Mutating a minibinder against a CMP/dCMP-type deaminase domain

When oily and charged side chains lie close together on a protein surface, a binder faces a chemical trade-off. Covering the oily groups is favorable, but stripping water from a charge is costly unless a suitable partner takes its place. The target here, a CMP/dCMP-type deaminase domain-containing protein, presented such a mixed surface to a helical minibinder of 69 residues.

Target sequence: MKTVMEEINVIKAKDGTVAVASAFAGHKEAIKDRDHKFLRKAIEEAYKGVECEDGGPFGAIIVCNDEIVAASHNMVLRNTDPTAHAEVTVIREACRKLKQIELSECEIYASCEPCPMCFGAIHLSRVKVRSKIWAL

Starting binder sequence: QNYSNEELEKMLIEVAEELKEKVKSGEMSPLEAVREFRKYTYIFLEKGLDIETAIRIQIAFLKYPFPFQ

Folding the sequences together gives this model.
């Protein structure tokens, strides 16, 4: 029986000359594209954390003025620290980089629902939770 | 060939299941499976898979308890 991966590989070889740019151009809307772009970056951090064995597959980024100020992932294993969740780590990094203890003009994007500890860190830092795709 | 979003979603989920089986059988390491899944996700995004759907599937795949060393 032909597997889905085998079917996809055939499609990939066949699509070597397919002009897919026009299809993608029709799906890009400014607001939705912005939130999805940053969510994808948070997910990429989760992949990175697992790949380099820093911790569990959880990523987060902080965006200020449409720029990513910090991007981090779970560091529980690397730091031997059960509180080194992606959200706590990225908040600390953003505050360090900006030399601020409040992030009220910033947004946080996380790949998974924050635990109670991480929601506490989000509250204390005043960073805005921008997208809750994990709540959908 | 054009695929509907529903078809692409089903296919990407099946890729995830196939990668999990390859890890269970020893054919593929957990790290390799994670790397491969990211590649397939980009292919499906280029073919028109809805990005919110792709994000949801990626999150579910990354939660799978692979036997990492």
């Amino acid at each position: 029986m032909k597997t889905v991966m085998e079917e996809i590989n055939v499609i990939k070889a066949k699509d070597g000359t397919v002009a897919v740019a026009s299809a993608f151009a029709g799906h890009k809307e400014a607001i939705k594209d912005r939130d999805h772009k940053f969510l994808r970056k948070a997910i990429e951090e989760a992949y990175k954390g697992v790949e380099c064995e820093d911790g569990g597959p959880f990523g987060a980024i902080i965006v200020c003025n449409d720029e990513i100020v910090a991007a981090s992932h779970n560091m529980v294993l690397r730091n031997t620290d059960p509180t080194a969740h992606a959200e706590v780590t990225v908040i600390r990094e953003a505050c360090r980089k900006l030399k601020q203890i409040e992030l009220s003009e910033c947004e946080i994007y996380a790949s998974c629902e924050p635990c109670p500890m991480c929601f506490g860190a989000i509250h204390l830092s005043r960073v805005k939770v921008r997208s809750k795709i994990w709540a959908l | 060939q054009n695929y509907s979003n529903e078809e692409l979603e089903k296919m990407l989920i099946e890729v995830a299941e196939e990668l999990k089986e390859k890890v269970k059988s020893g054919e593929m390491s957990p790290l390799e499976a994670v790397r491969e899944f990211r590649k397939y996700t980009y292919i499906f995004l280029e073919k028109g898979l809805d990005i919110e759907t792709a994000i949801r599937i990626q999150i579910a795949f990354l939660k799978y308890p692979f036997p990492f060393q």

All structures and binding effects described here came from a structure prediction model, and none was measured at the bench. Each variant was made from the best design so far, called the template, and compared with it. Mutations always refer to the binder, and target residues are identified as such. The starting design, which was the first template, could not be placed reliably on the target.

Variant 1. Glu46Leu, in the binder's second helix, was expected to give a weaker binder than the template. It exchanged a carboxylate for a branched hydrocarbon, which generally pays off only if the new group becomes buried. Neither design had a dependable bound position, so contacts could not explain the decline. Glu46 stayed.

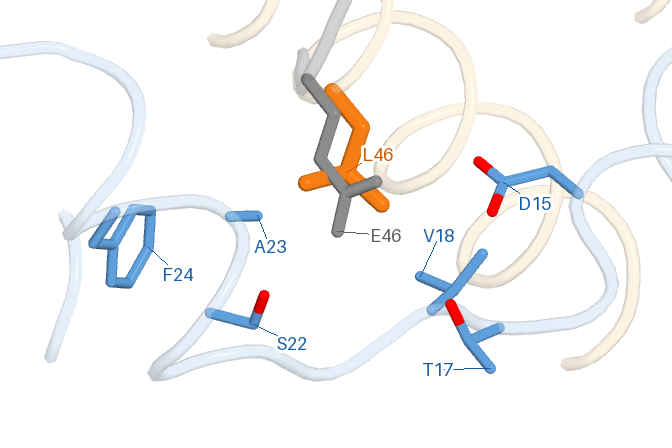
Glu46Leu is shown with the old side chain in gray, the new one in orange, and target residues including Asp15, Val18 and Phe24 in blue. In every panel, a dashed line is a polar contact in that particular model; only those that persist from model to model count as bonds in the text.

Variant 2. Lys47Leu, at the next position along that helix, left predicted binding about the same. Replacing a positive charge with a hydrophobic group did not settle the binder onto the target, and no contacts could be assigned to either side chain. The mutation was not kept.

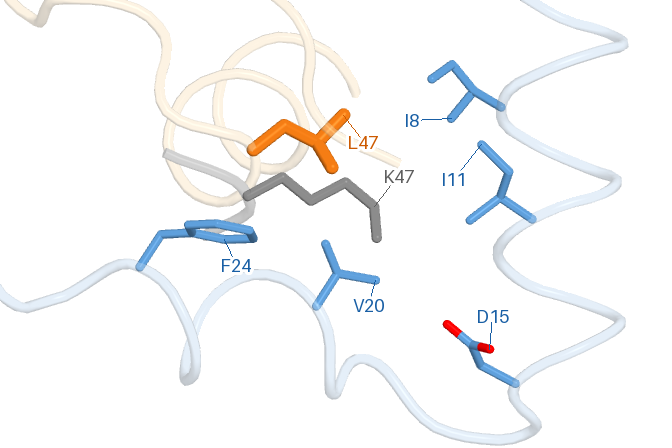
Lys47Leu is shown with target Ile8, Ile11, Asp15, Val20 and Phe24.

Variant 3. With Glu14Asn in the first helix, the design was expected to bind about as well as the template. Asparagine is shorter than glutamate and uncharged, but the binder's placement was uncertain with either residue. The starting design remained the template.

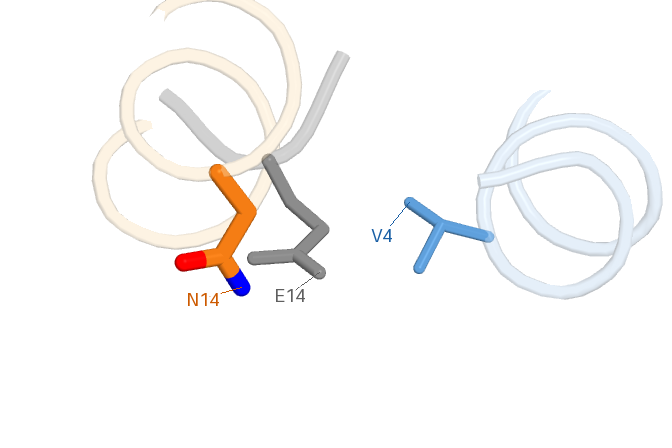
Glu14Asn is shown with target Val4.

Variant 4. Glu52Lys reversed a charge in the third helix, and the result was expected to be a weaker binder. This might have reflected a preference for an acid at that position, although neither design gave a reliable complex in which to check the idea. Glu52 was retained.

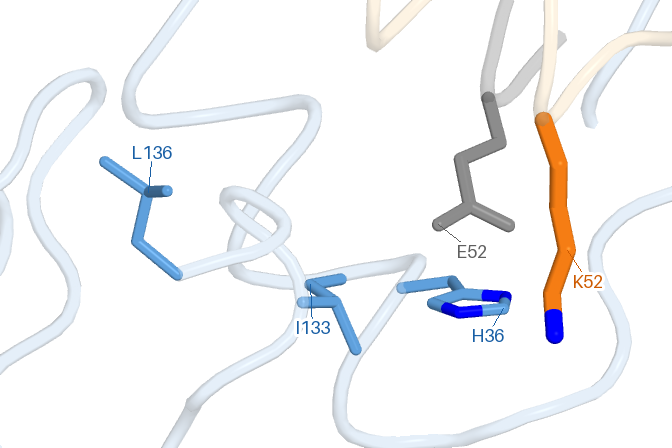
Glu52Lys is shown with target His36, Ile133 and Leu136.

Variant 5. Lys22Tyr/Ile51Glu changed the first and third helices together and was expected to make a stronger binder. A defined complex now emerged, in which binder Glu51 rested against target His36 and formed a salt bridge with target Arg40. Binder Tyr22 had no consistent partner on the target. Pairing a carboxylate with arginine plausibly helped fix the binder's orientation, but this comparison alone could not divide the credit between the mutations. Both entered the new template.

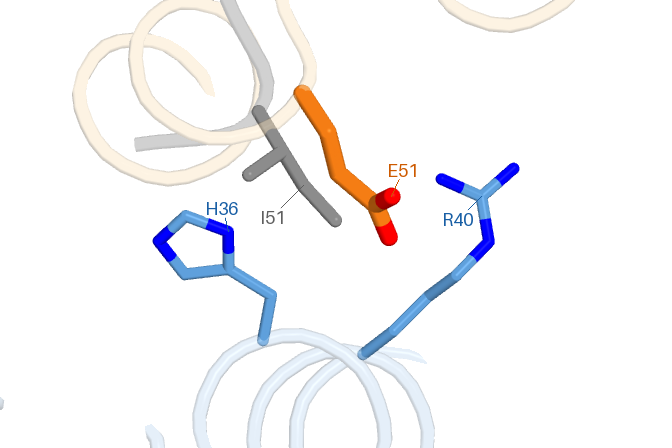
Ile51Glu is shown with target His36 and Arg40.

Variant 6. Arg38Glu, in the second helix, was predicted to weaken binding. In the template, binder Arg38 formed a salt bridge with target Glu44 and lay against the ring of target Tyr47. With glutamate there, the binder could no longer be placed with confidence. The mutation probably turned an attraction to target Glu44 into a repulsion, and it was discarded.

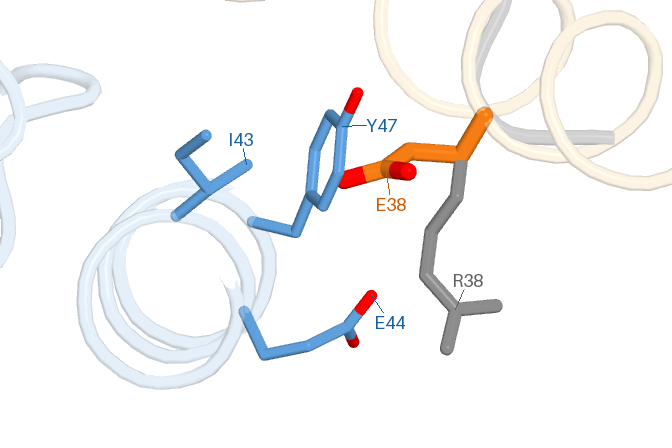
Arg38Glu is shown with target Ile43, Glu44 and Tyr47, with the variant overlaid on the earlier design's pose.

Variant 7. The Leu62Met variant, altered in the third helix, was expected to be a weaker binder. Binder Leu62 had nestled against target Tyr47 and Pro57, whereas methionine left the complex poorly defined. Both side chains are hydrophobic, but methionine is longer, unbranched and more flexible, so the particular shape of leucine seemed to matter. Leu62 stayed.

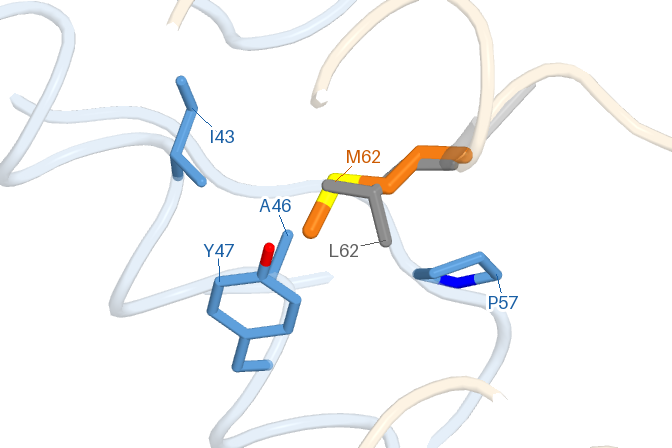
Leu62Met is shown with target Ile43, Ala46, Tyr47 and Pro57, with the variant superimposed on the earlier design's pose.

Variant 8. Leu45Phe/Leu62Met combined that methionine with an aromatic ring in the second helix, and weaker binding was expected. Binder Leu45 had made no persistent contact with the target, while binder Leu62 had touched target Tyr47 and Pro57. The double mutant had no reliable placement. Phenylalanine evidently failed to rescue the methionine mutation, though its own effect could not be separated here. Neither mutation was kept.

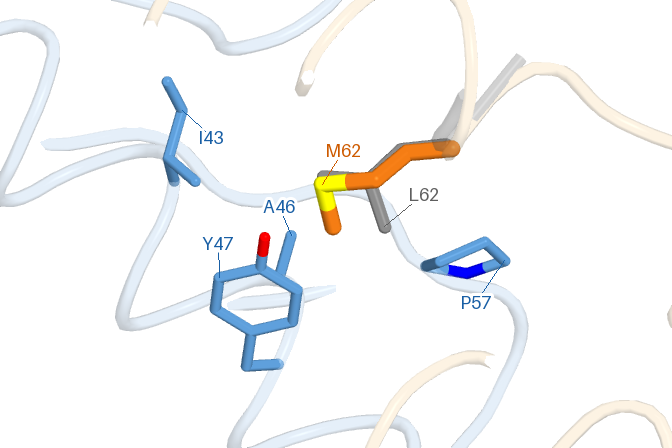
Leu62Met is shown with target Ile43, Ala46, Tyr47 and Pro57, with the double mutant overlaid on the earlier design's pose.

Variant 9. Val34Ile, in the second helix, was expected to make the binder neither stronger nor weaker. Valine leaned on target Tyr47, and isoleucine, larger by one carbon, preserved that contact while also reaching target Val50. Extra hydrophobic contact therefore did not automatically bring a predicted benefit. The template kept Val34.

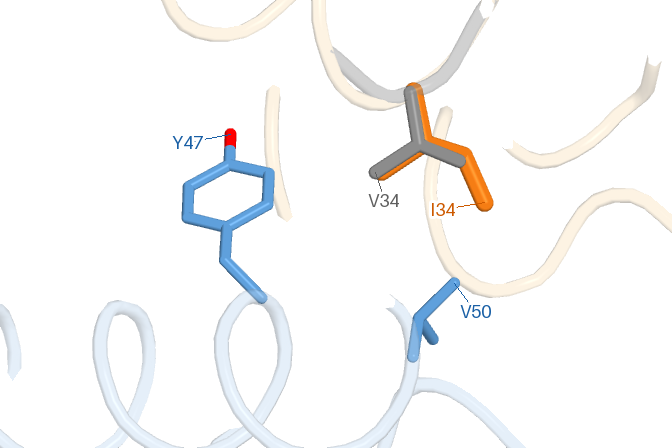
Val34Ile is shown with target Tyr47 and Val50, with the old binder overlaid on the new pose.

Variant 10. Gln58Glu, in the third helix, was expected to produce a far stronger binder. Glutamine had lain against target Ile43 and hydrogen-bonded to target Tyr47. Glutamate, nearly identical in shape, preserved those interactions and added a salt bridge to target Arg40, already the partner of binder Glu51. Elsewhere, binder Tyr42 came into contact with target Glu44, and binder Ile59 with target Ile133. The likely advantage was a complementary charge gained without sacrificing the existing fit. This variant became the template.

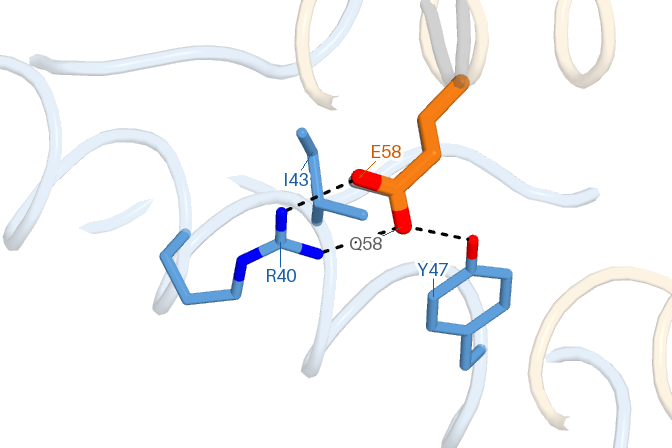
Gln58Glu is shown with target Arg40, Ile43 and Tyr47, with the old binder superimposed on the new pose.

Variant 11. Leu45Phe, now made alone, yielded what was expected to be a much weaker binder. Binder Leu45 only grazed target Arg40, yet phenylalanine left the binder without a dependable position. The larger ring may have crowded the surroundings of that arginine or disturbed the binder's own packing. The mutation was set aside.

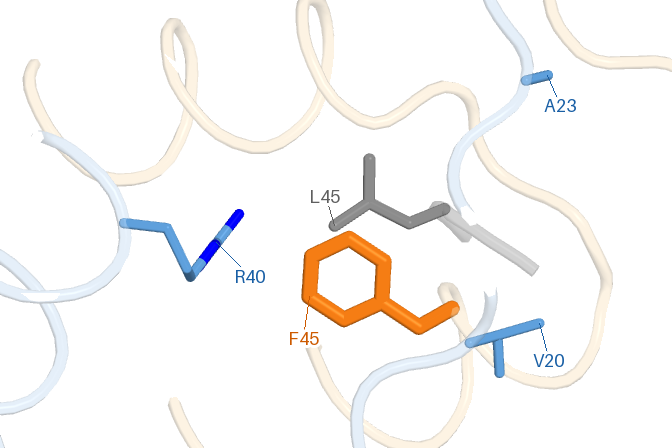
Leu45Phe is shown with target Val20, Ala23 and Arg40.

Variant 12. With Arg38Phe, the design was expected to be a far weaker binder. Arginine had paired with target Glu44 while lying against target Tyr47, and its replacement made the whole complex uncertain. Phenylalanine could in principle pack against a tyrosine, but it cannot form a salt bridge. Together with Arg38Glu, this suggested that the position needed a positive charge. Arg38 stayed.

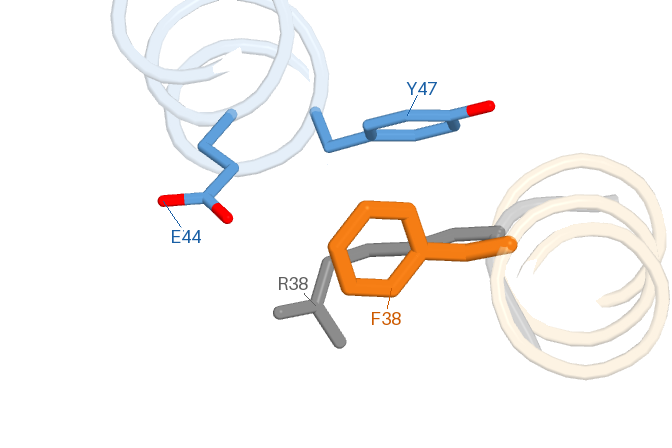
Arg38Phe is shown with target Glu44 and Tyr47.

Variant 13. Glu51Ile restored the binder's original residue at this position, and predicted binding became much weaker. Isoleucine still touched target His36 and also met target Phe24 and His27, but the salt bridge to target Arg40 was gone. Binder Glu18 gained a hydrogen bond to the backbone of target Val4, while binder Ile59 parted from target Ile133. The new contacts apparently could not replace the charge pair. Because binder Tyr22 was still present, this reversal isolated the value of binder Glu51, which was retained.

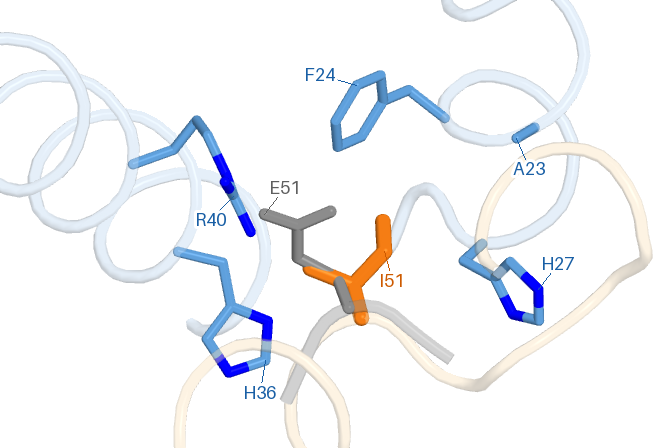
Glu51Ile is shown with target Ala23, Phe24, His27, His36 and Arg40.

Variant 14. Gln1Gly/Leu62Tyr altered the amino terminus and the third helix, and a far weaker binder was expected. Binder Gln1 had merely brushed target Lys14, whereas binder Leu62 had sat against target Tyr47 and Pro57. No reliable complex was obtained for the variant. A bulky tyrosine fitting poorly in the leucine's space was a plausible cause, but a contribution from the glycine could not be excluded. Both mutations were dropped.

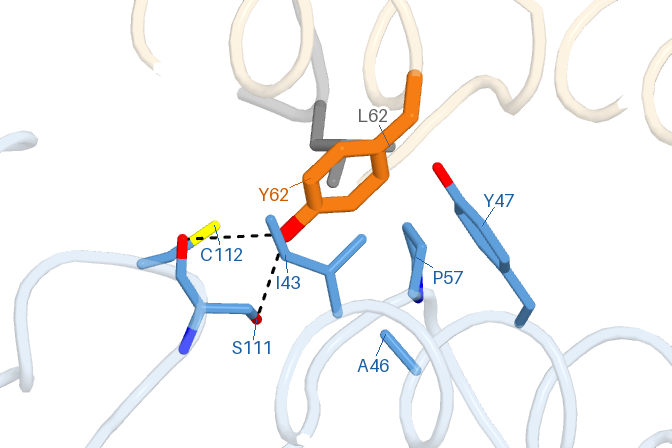
Leu62Tyr is shown with target residues including Ile43, Tyr47, Pro57 and Cys112.

Variant 15. Leu31Glu, near the start of the second helix, was expected to give a stronger binder. Both side chains touched target Val50, and elsewhere binder Ile59 lost its contact with target Ile133, so the contacts did not explain the gain. One possibility was that glutamate suited a partly exposed position, packing with its hydrocarbon stem while leaving its charge in water. Glu31 was carried into the new template.

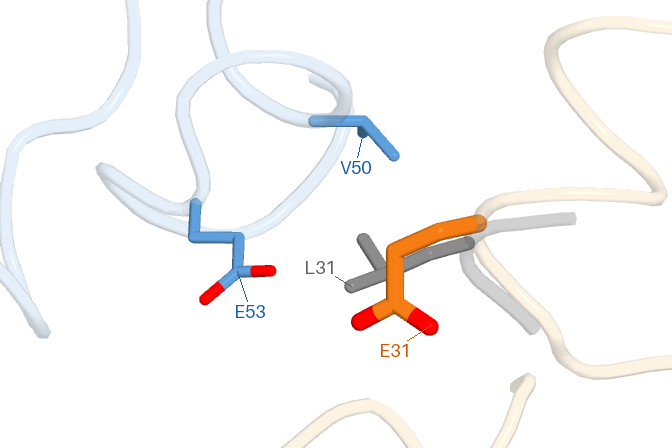
Leu31Glu is shown with target Val50 and Glu53.

Variant 16. On this template, Leu45Phe was expected to make a weaker binder. Where leucine had only skimmed target Arg40, the ring pressed against it and against target Ala23. Binder Met11 gained contact with target Ile8, and binder Ile43 with target Lys12. Binder Tyr42 exchanged target Glu44 for target Val18, and binder Arg56 left target Ile133. The added bulk seemed to rearrange the interface unfavorably despite the new contacts, and Leu45 stayed.

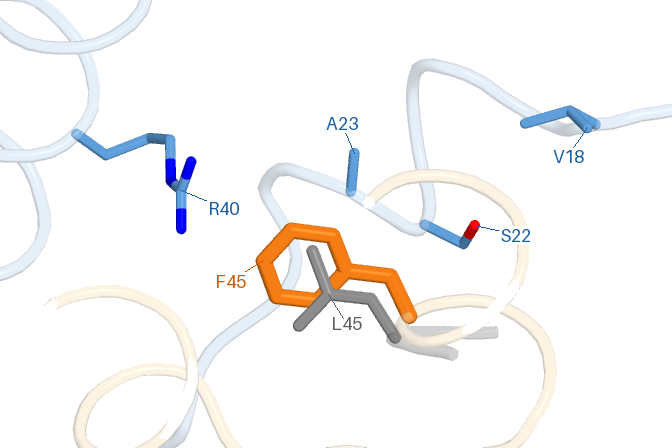
Leu45Phe is shown with target Val18, Ser22, Ala23 and Arg40.

Variant 17. Arg38Lys/Leu45Phe, both in the second helix, was predicted to bind more weakly. Binder Lys38 still lay against target Tyr47, but its salt bridge went to target Glu51 instead of target Glu44. Binder Phe45 rested on target Arg40. Meanwhile, binder Arg35 lost its salt bridge to target Glu51, and binder Tyr42 no longer packed against target Glu44. Lysine may have competed with binder Arg35 for the same acid, but Leu45Phe alone had also been unfavorable, so the decline could not be assigned to lysine. The template was unchanged.

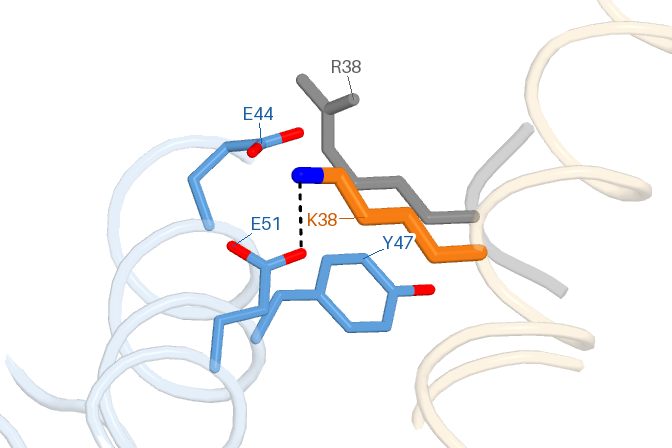
Arg38Lys is shown with target Glu44, Tyr47 and Glu51.

Variant 18. Leu62Val shortened a side chain in the third helix, and the variant was expected to be a far weaker binder. Valine reached target Pro57 but no longer target Tyr47, and the binder shifted on the target. Binder Phe68 lost its hold on target Val50 and Pro57, while binder Phe66 moved against that proline. As with the larger replacements, a mismatch in shape was the likely explanation. Leu62 was kept.

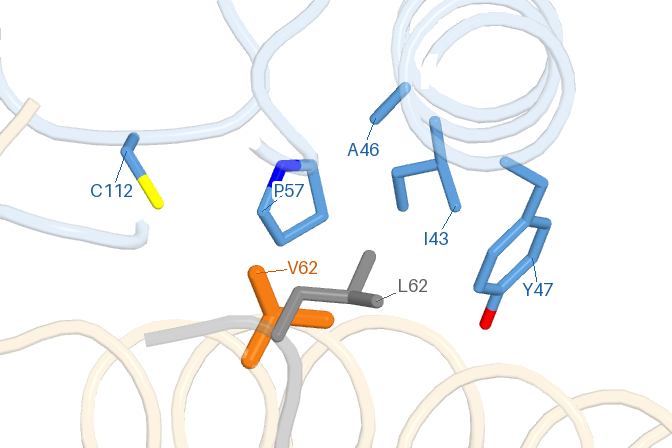
Leu62Val is shown with target Ile43, Ala46, Tyr47, Pro57 and Cys112.

The best design overall was variant 15, which carried Lys22Tyr/Leu31Glu/Ile51Glu/Gln58Glu. It was expected to be a far stronger binder than the starting design, and its interface was predicted with confidence.

Final binder sequence: QNYSNEELEKMLIEVAEELKEYVKSGEMSPEEAVREFRKYTYIFLEKGLDEETAIRIEIAFLKYPFPFQ

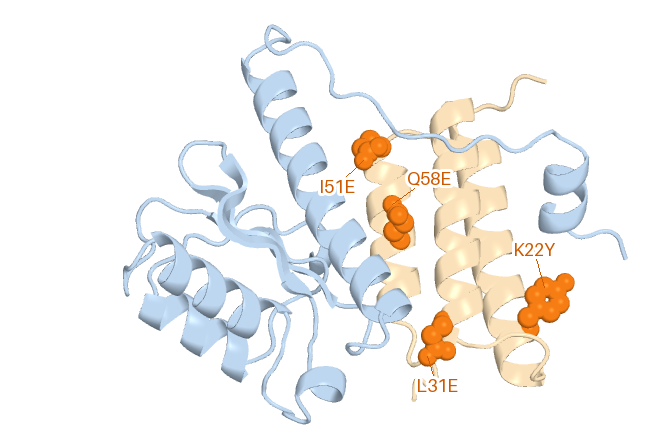
The whole final complex is shown with the target in pale blue, the binder in pale orange, and the side chains that differ from the start as orange spheres.

The predictions favored a binder that matched the target's charges around a closely fitted hydrophobic patch. The clearest preference was for glutamates at binder positions 51 and 58, both paired with target Arg40. Arginine was favored at binder position 38, where it joined target Glu44 and covered target Tyr47. Binder Glu52 and Arg35 extended this pattern by pairing with target Lys32 and target Glu51, respectively. Glutamate was also preferred to leucine at binder position 31, for reasons that remained unclear.

Within the hydrophobic patch, the predictions favored leucine at binder position 62, against target Tyr47 and Pro57. Binder Val34 and Phe68 covered target Val50, binder Ile55 lay against target Leu39, Ile43 and Ile133, and binder Ile59 met target Trp134. Near the target's amino terminus, binder Met11, Val15, Tyr22, Tyr40, Ile43 and Phe44 gathered around target Val4, Met5 and Ile8, although their individual contributions were not isolated.

The predictions argued against replacing the acids that faced target Arg40 with neutral residues, removing the positive charge at binder position 38, changing the shape of binder Leu62, or enlarging binder Leu45 to phenylalanine. On this surface, they rewarded well-placed charge more than added hydrophobic bulk.